Biochemist: A cysteine sits in a loop between two acidic strand residues at this site on a DUF3870 domain-containing protein. The target sequence is: MGVIELYKNQVFLTGYAKLPEGITARELYGVVALAMTVDKCTGEILDVEPTLSTYLGRTFVKELLVGEKISDLNQLEMKVKKHYFGSAKKAILTTIKMCHKNFSKINGKLV

The starting antibody Fv, numbered sequentially along each chain, is: VH: EVQLVESGGGLVQPGGSLRLSCAASGFSLSYYGTSWVRQAPGKGLEWVASILASSAVTDYADSVKGRFTISADTSKNTAYLQMNSLRAEDTAVYYCARSETRRKPFELWGQGTLVTVSS VL: DIQMTQSPSSLSASVGDRVTITCRASQDILFSLAWYQQKPGKAPKLLIYSADTLQSGVPSRFSGSGSGTDFTLTISSLQPEDFATYYCQQRFRGSFTFGQGTKVEIK

Computed backbone of the complex, before any changes:
Amino acid sequence: MGVIELYKNQVFLTGYAKLPEGITARELYGVVALAMTVDKCTGEILDVEPTLSTYLGRTFVKELLVGEKISDLNQLEMKVKKHYFGSAKKAILTTIKMCHKNFSKINGKLV
Amino acid sequence: EVQLVESGGGLVQPGGSLRLSCAASGFSLSYYGTSWVRQAPGKGLEWVASILASSAVTDYADSVKGRFTISADTSKNTAYLQMNSLRAEDTAVYYCARSETRRKPFELWGQGTLVTVSS
Amino acid sequence: DIQMTQSPSSLSASVGDRVTITCRASQDILFSLAWYQQKPGKAPKLLIYSADTLQSGVPSRFSGSGSGTDFTLTISSLQPEDFATYYCQQRFRGSFTFGQGTKVEIK
């Protein structure tokens, strides 16, 4: 029962996006990252970790996305637009779109 | 025909064990979430456990954690609920249900199997 | 856990009546609300998901509305086959809690 069995039929996805203007972190790094693990066969989002500065912000984004299907981009975007009003809102939406696109590439290469 | 068929219910004494089966036909369990939902006689519905058969990721209601184990055998296209340390309050009809993910609604249900826990 | 409270617990109605059942969540669940119909001795049947989206094969007299904490199931013109118990269920997180049910009976 090794590490490979622990991640059975899961994929790791990432997305990156610019932070809003005027934030000091943007002047130095300019990005926020969002990582997620996804069940390969169902597309269920199993875990989410954005590079937001507060525990509450990270937990809130995780709670919005976990259990949703990564292929259902409209549902994911609707939940963020409706409930996340932080300054990183557009960046979070962009990272989700990238994870969605990257998942689609994996499925498109499965034969 | 897309369907779920539960089996393995019966009469068992308190403290006993029972294993329920949920056989899927017309689709592969690997591409869906599978859940157990129970209904005590004359009572409402209570979610029990869910599994993603492909990754073996599971989730349990607090009332059954440590006593019940959900599992799946994709080669038999069947999910299971192993119930240990059964109590009178576990008496119910047990349904299995399909969803797109563990958090999506239950779009397909079996007809249920009765479990009675009684001395 | 998120508690789901249905109202009323039962109601009596005649064929052709407009029926409204409400469901209230103890906290914001966005649109993550499903409605099920159950007849005696039968498995539940999904009617509505995402608060307002009709499941395929469900008659258009059924509709859902609401978001956040307050949700409504409406049957626009009650038919004989609609006498059943109706359950809401939150699908937002945790134990995926059902409401207590609303029994719709013939008057």
């Amino acid at each position: 029962m090794g590490v490979i069995e622990l991640y059975k039929n899961q994929v790791f996805l990432t997305g990156y996006a610019k932070l809003p203007e005027g934030i000091t972190a943007r002047e130095l790094y300019g990005v926020v990252a969002l990582a997620m693990t996804v069940d390969k066969c169902t597309g269920e989002i199993l875990d989410v970790e954005p590079t937001l500065s507060t525990y509450l912000g990270r937990t809130f984004v995780k709670e919005l996305l976990v259990g949703e299907k990564i292929s259902d981009l409209n549902q994911l975007e609707m939940k963020v637009k409706k409930h996340y009003f932080g300054s990183a809102k557009k960046a979070i939406l962009t990272t989700i779109k990238m994870c969605h696109k990257n998942f689609s590439k994996i499925n498109g290469k499965l034969v | 025909e897309v369907q779920l068929v539960e089996s393995g219910g019966g009469l068992v004494q308190p403290g006993g064990s029972l294993r329920l089966s949920c056989a899927a036909s017309g689709f592969s369990l690997s591409y869906y979430g599978t859940s157990w939902v129970r209904q005590a006689p004359g009572k409402g519905l209570e979610w029990v456990a869910s599994i993603l058969a492909s990754s073996a990721v599971t989730d349990y209601a607090d009332s059954v954690k440590g006593r019940f184990t959900i599992s799946a055998d994709t080669s038999k296209n069947t999910a299971y609920l192993q119930m240990n340390s059964l109590r009178a309050e576990d008496t119910a009809v047990y349904y299995c249900a399909r969803s797109e993910t563990r958090r999506k609604p239950f779009e397909l249900w079996g007809q249920g199997t009765l479990v009675t826990v009684s001395s | 856990d998120i508690q789901m409270t249905q109202s009323p617990s039962s109601l009596s109605a005649s064929v052709g009546d407009r029926v409204t059942i409400t469901c209230r969540a103890s906290q914001d669940i966005l649109f993550s609300l499903a409605w099920y119909q159950q007849k005696p001795g039968k498995a539940p049947k999904l009617l509505i998901y995402s608060a307002d989206t009709l499941q395929s094969g469900v008659p258009s007299r059924f509709s859902g509305s609401g978001s956040g904490t307050d949700f409504t199931l409406t049957i626009s013109s009650l038919q004989p086959e609609d006498f059943a118990t109706y359950y809401c269920q939150q699908r937002f997180r945790g134990s995926f809690t059902f409401g207590q049910g609303t029994k719709v009976e013939i008057k």

Structural biologist: Every structure and binding change here is computed, not measured. Target C41 lies against heavy-chain Y31 and S54. Heavy-chain CDR2 hydrogen-bonds to target D39, heavy-chain CDR3 spans target E44 and V66 to K69, and light-chain CDR1 rests on a helix.

Biochemist: Is the heavy-chain Y31F/R102K design going to bind worse?

Structural biologist: Yes, it is predicted to, so the start stays. Heavy-chain F31 still meets target C41, and heavy-chain K102 keeps the salt bridge to target E44. However, heavy-chain S54 loses its hydrogen bond to target D39, a possible cause that cannot be pinned on either swap.

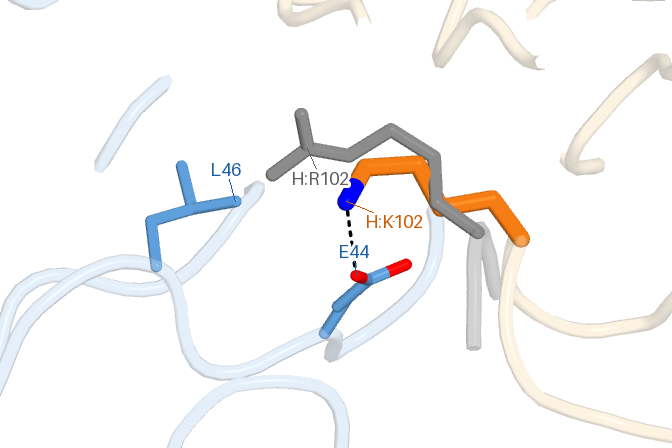
Heavy-chain R102K beside target E44 and L46, with the old side chain gray, the new one orange and target residues blue. The close-ups each come from a single predicted structure, whose polar contacts are dashed; the description keeps to bonds found in a majority of the models.

Biochemist: We are deciding what to keep, so should light-chain F31D bind worse than the start?

Structural biologist: No, it is expected to bind better, and it is kept. The phenylalanine lies against target M78, whereas the aspartate just reaches target K82, whose positive charge probably suits it. Heavy-chain R103 also gains a salt bridge to target E63, while heavy-chain E100 loses one to target K69.

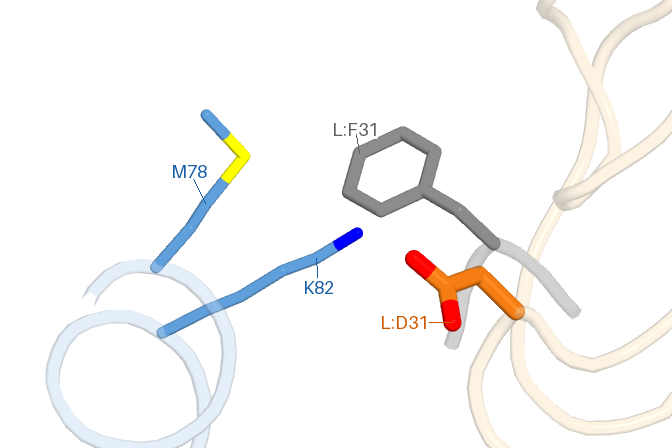
Light-chain F31D with target M78 and K82.

Biochemist: How would binding shift with heavy-chain S30A/R103Q and light-chain S50F?

Structural biologist: Little shift is predicted, so these are left out. Heavy-chain Q103 stays against target G67 but gives up the arginine's bonds to target E63 and V66. Light-chain F50 settles onto target Q75, perhaps compensating, and heavy-chain position 30 remains peripheral.

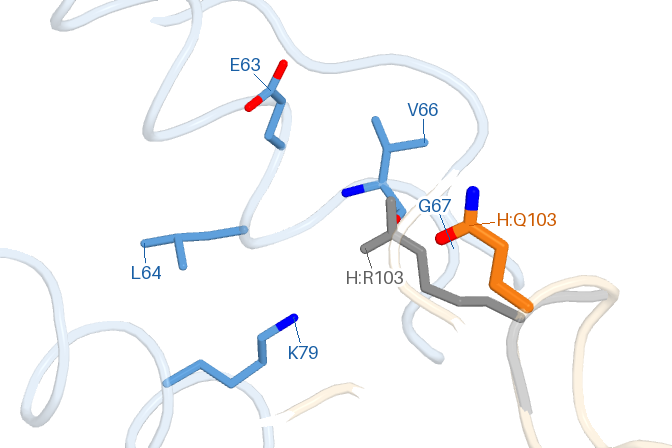
Heavy-chain R103Q with target E63, V66 and G67.

Biochemist: Is heavy-chain S30N/Y31G going to bind worse?

Structural biologist: Yes, worse in the prediction, and it is dropped. Glycine removes the ring lying on target C41, and the asparagine only grazes that loop. Heavy-chain R103 loses its salt bridge to target E63, though heavy-chain K104 gains one to target D72. Which change matters is unclear.

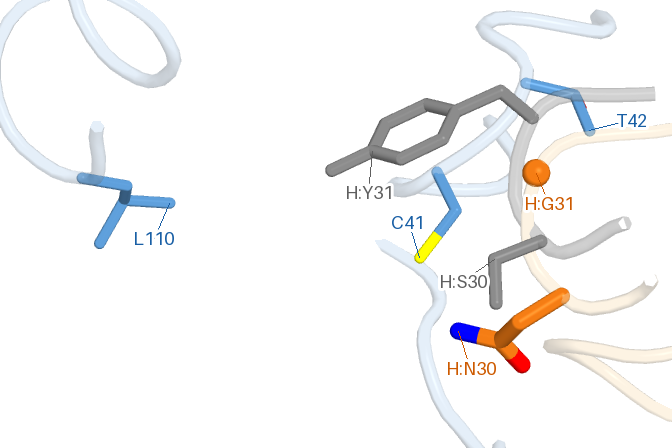
Heavy-chain S30N/Y31G with target C41 and T42.

Biochemist: Should heavy-chain G33Q/S55T with light-chain S50Q bind worse than the best design so far?

Structural biologist: Yes, far worse as modelled, so it is discarded. Heavy-chain T55 keeps a side-chain hydrogen bond to target D39 but loses the serine's backbone one, and heavy-chain L52 leaves that aspartate. Threonine's extra methyl may crowd the turn. Neither glutamine makes firm contact, and heavy-chain K104 trades target E68 for D72, so the cause could be shared.

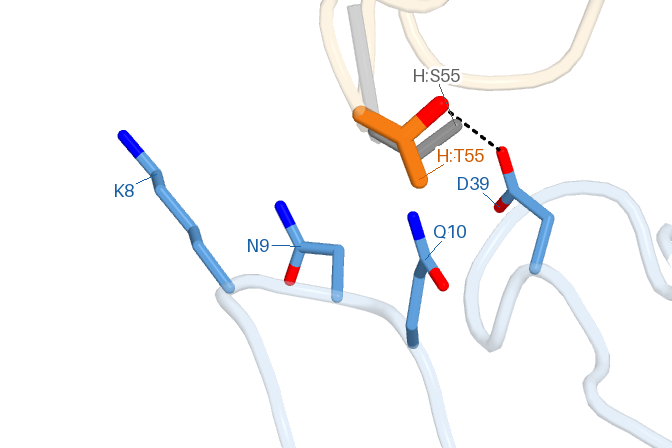
Heavy-chain S55T with target N9, Q10 and D39.

Biochemist: What would heavy-chain L52K/R102Y do to binding?

Structural biologist: Predicted binding weakens sharply, and neither swap stays. Both original residues lie against target E44, the arginine pairing with its charge, which tyrosine cannot do. The new complex cannot be placed reliably, so that explanation is only an inference.

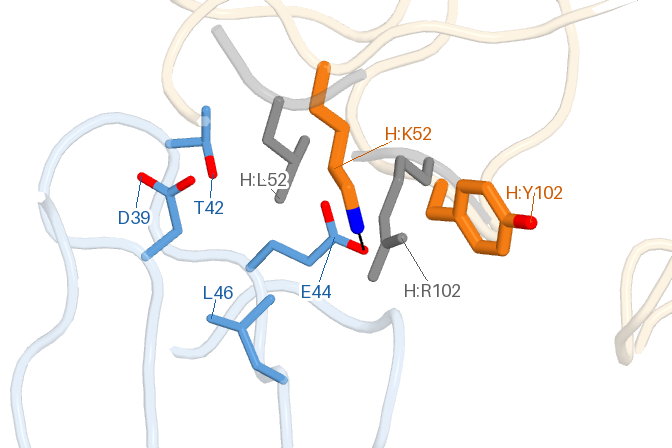
Heavy-chain L52K/R102Y with target D39 and E44.

Biochemist: Is heavy-chain V57I with light-chain R91Y/F92R going to bind worse?

Structural biologist: No, better by the computation, and all three carry forward. The larger heavy-chain I57 nestles against hydrophobic target L46, which valine only skims. Light-chain R92 forms a salt bridge to target E63, impossible for phenylalanine, as heavy-chain R103 lets go of it. Heavy-chain E100 regains target K69, while light-chain position 91 stays unengaged. No single swap can take the credit.

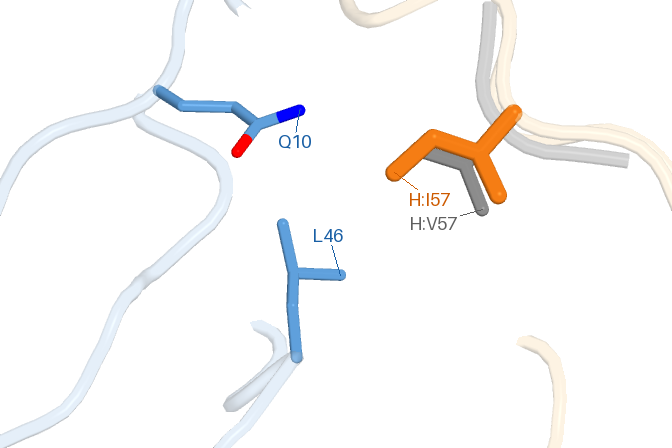
Heavy-chain V57I with target Q10 and L46.

Biochemist: Should we expect heavy-chain S30H with light-chain R93V to bind worse than that?

Structural biologist: No, it is predicted to bind about equally, and is not adopted. Heavy-chain H30 leans on target C41 more than serine does, while light-chain V93 forfeits the arginine's salt bridge to target E63. These may cancel, or both may be minor.

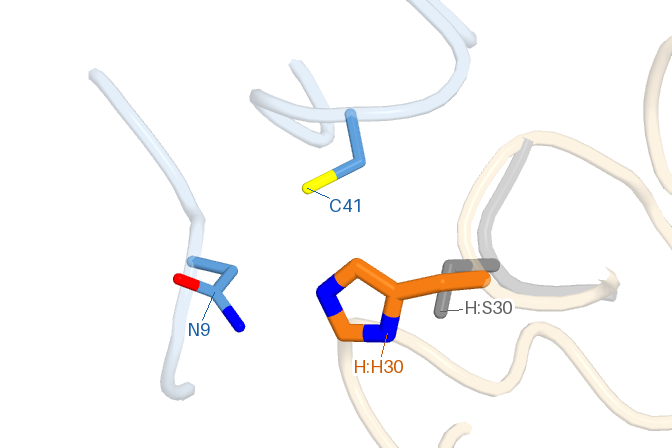
Heavy-chain S30H with target N9 and C41.

Biochemist: How would binding shift if the binder took on light-chain S95L?

Structural biologist: Computed binding hardly moves, so serine stays. Neither side chain makes lasting contact with the target, which probably explains it.

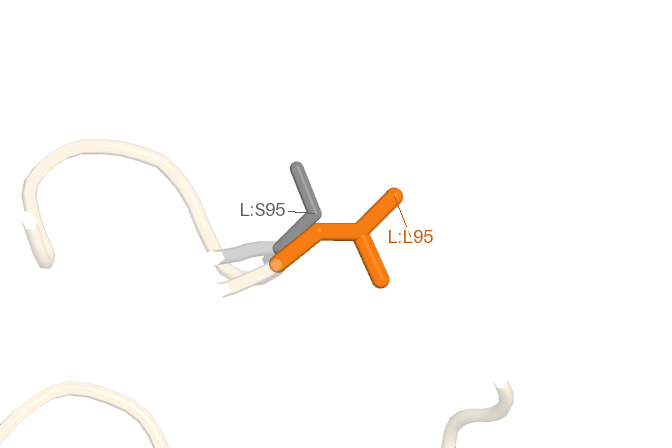
Light-chain S95L, with no target residue close enough to draw.

Biochemist: Is heavy-chain Y31G/G33A going to bind worse?

Structural biologist: No, it is modelled to bind better and becomes the best design so far. The contacts don't explain why: glycine gives up the ring's contact with target C41, and alanine adds none. Heavy-chain Y31G fares worse alongside S30N, so its companion swap or the changed background may matter.

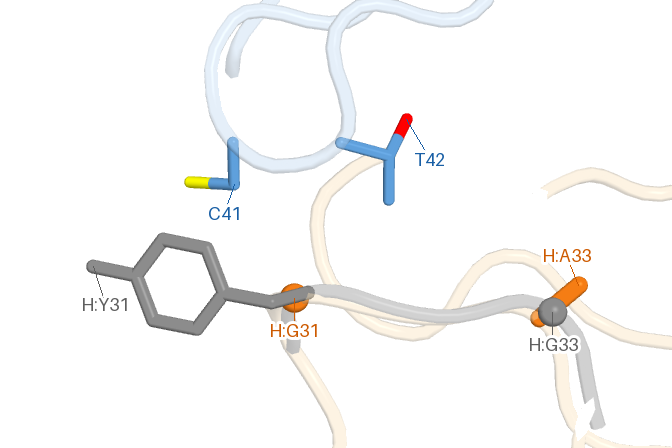
Heavy-chain Y31G/G33A with target C41 and T42.

Biochemist: Should heavy-chain S30A/L52P/S54D bind worse than that design?

Structural biologist: Yes, a large loss is predicted, so it is set aside. Heavy-chain D54 loses the serine's hydrogen bonds to target N9 and D39, plausibly because like charges repel. Proline gives up leucine's snug fit on target D39 and E44 and may distort the loop. Heavy-chain S55 and I57 lose their holds too, while heavy-chain A30 stays marginal.

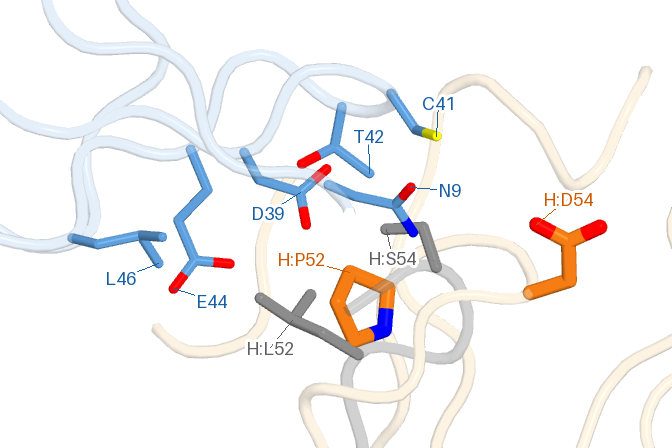
Heavy-chain L52P/S54D with target N9, D39 and E44.

Biochemist: How would binding respond to heavy-chain L52I/S54F?

Structural biologist: It is expected to weaken, so neither is kept. Isoleucine branches earlier than leucine and only brushes target D39 and E44. Phenylalanine lies against target N9 and C41 and keeps the backbone hydrogen bond, but has no hydroxyl for target D39. Heavy-chain S55 also loses its backbone bond there.

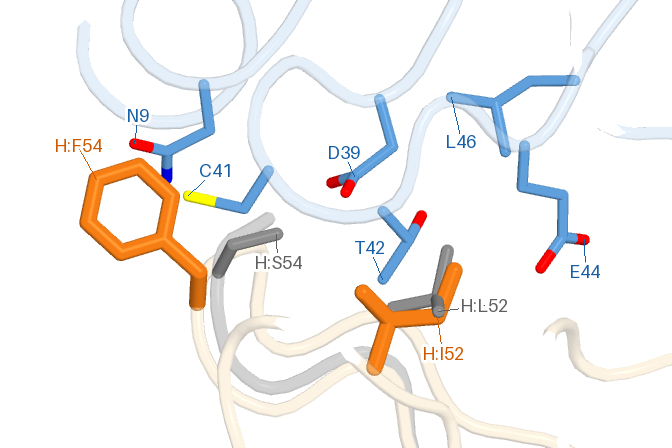
Heavy-chain L52I/S54F with target N9, D39, C41 and E44.

Biochemist: Is heavy-chain S30T/L52F with light-chain L30M going to bind worse?

Structural biologist: Yes, much worse in the prediction, and it is dropped. A rigid ring may not fit where heavy-chain L52 meets target D39 and E44, but light-chain L30, which rests on target H83, changes too. No trustworthy arrangement emerges to settle it.

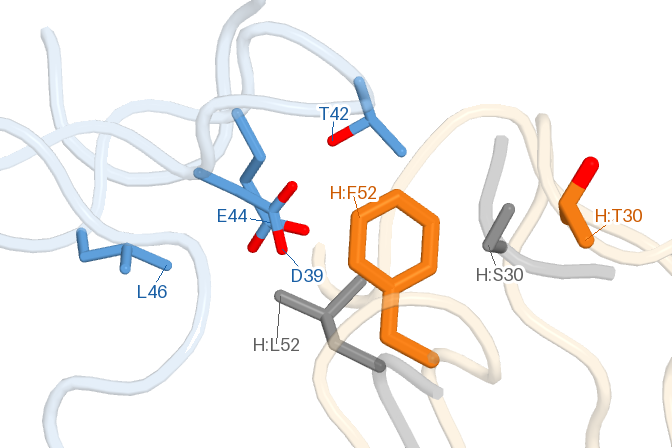
Heavy-chain S30T/L52F with target D39, T42 and E44.

Biochemist: Should heavy-chain T101Y with light-chain L30Y/R92S bind worse than the best design so far?

Structural biologist: Yes, far worse as computed, so it goes no further. Heavy-chain T101 tucks among target E44, G67 and K69, hydrogen-bonding to the glycine's backbone, and tyrosine may be too bulky there. The light-chain swaps alter residues beside target H83 and E63, and the new complex is too uncertain to separate the effects.

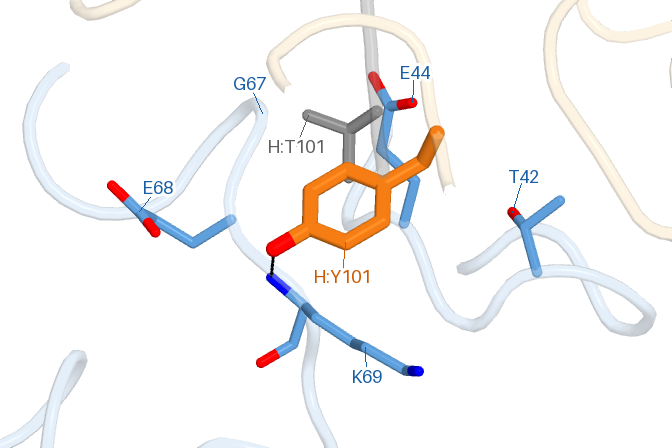
Heavy-chain T101Y with target E44, G67 and K69.

Biochemist: How would binding shift with heavy-chain S30N/G31S?

Structural biologist: No real shift is predicted, and the swaps are not retained. Old and new residues alike only graze target C41 and T42, though heavy-chain L52 gains contact with the latter.

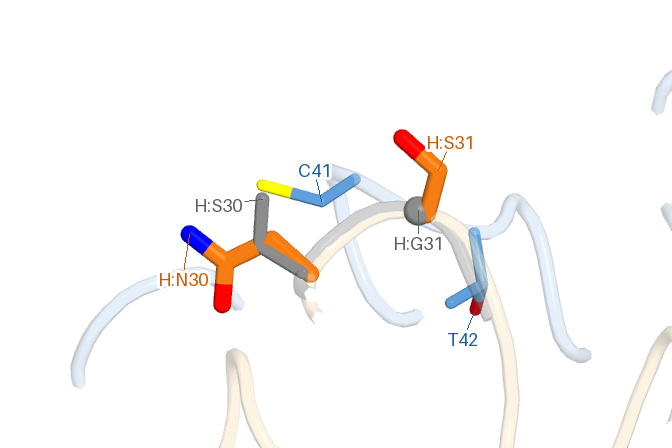
Heavy-chain S30N/G31S with target C41 and T42.

Biochemist: Which design comes out best overall?

Structural biologist: The one carrying heavy-chain Y31G/G33A/V57I and light-chain F31D/R91Y/F92R. It is predicted to bind far better than the start, with a confidently modelled interface. Its sequence is: VH: EVQLVESGGGLVQPGGSLRLSCAASGFSLSGYATSWVRQAPGKGLEWVASILASSAITDYADSVKGRFTISADTSKNTAYLQMNSLRAEDTAVYYCARSETRRKPFELWGQGTLVTVSS VL: DIQMTQSPSSLSASVGDRVTITCRASQDILDSLAWYQQKPGKAPKLLIYSADTLQSGVPSRFSGSGSGTDFTLTISSLQPEDFATYYCQQYRRGSFTFGQGTKVEIK

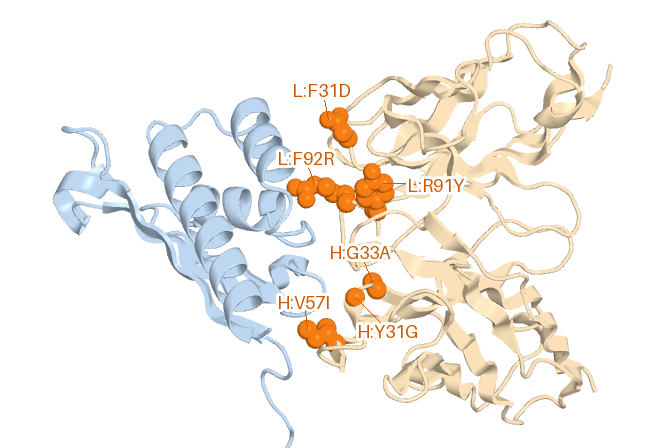
The whole final complex, with the target pale blue, the binder pale orange and side chains that differ from the start as orange spheres.

Biochemist: So what does this target want from a binder?

Structural biologist: The predictions favor small hydroxyl side chains, heavy-chain S54 and S55, at target D39, flanked by aliphatic heavy-chain L52 on target D39 and E44 and heavy-chain I57 on target L46. They also favor compact heavy-chain T101 beside target G67.

Around that core they favor complementary charges. Heavy-chain E100, R102 and K104 pair with target K69, E44 and E68 respectively. Light-chain D31, the only swap shown to help on its own, ends up in a salt bridge with target K82. Target E63 finally pairs with light-chain R93, with light-chain R92 merely nearby.

Heavy-chain position 30 and light-chain position 95 look tolerant. The predictions argue against replacing heavy-chain L52 or R102, or adding bulk or negative charge at heavy-chain S54, or bulk at heavy-chain S55 or T101, though each of those warnings rests on designs with several swaps.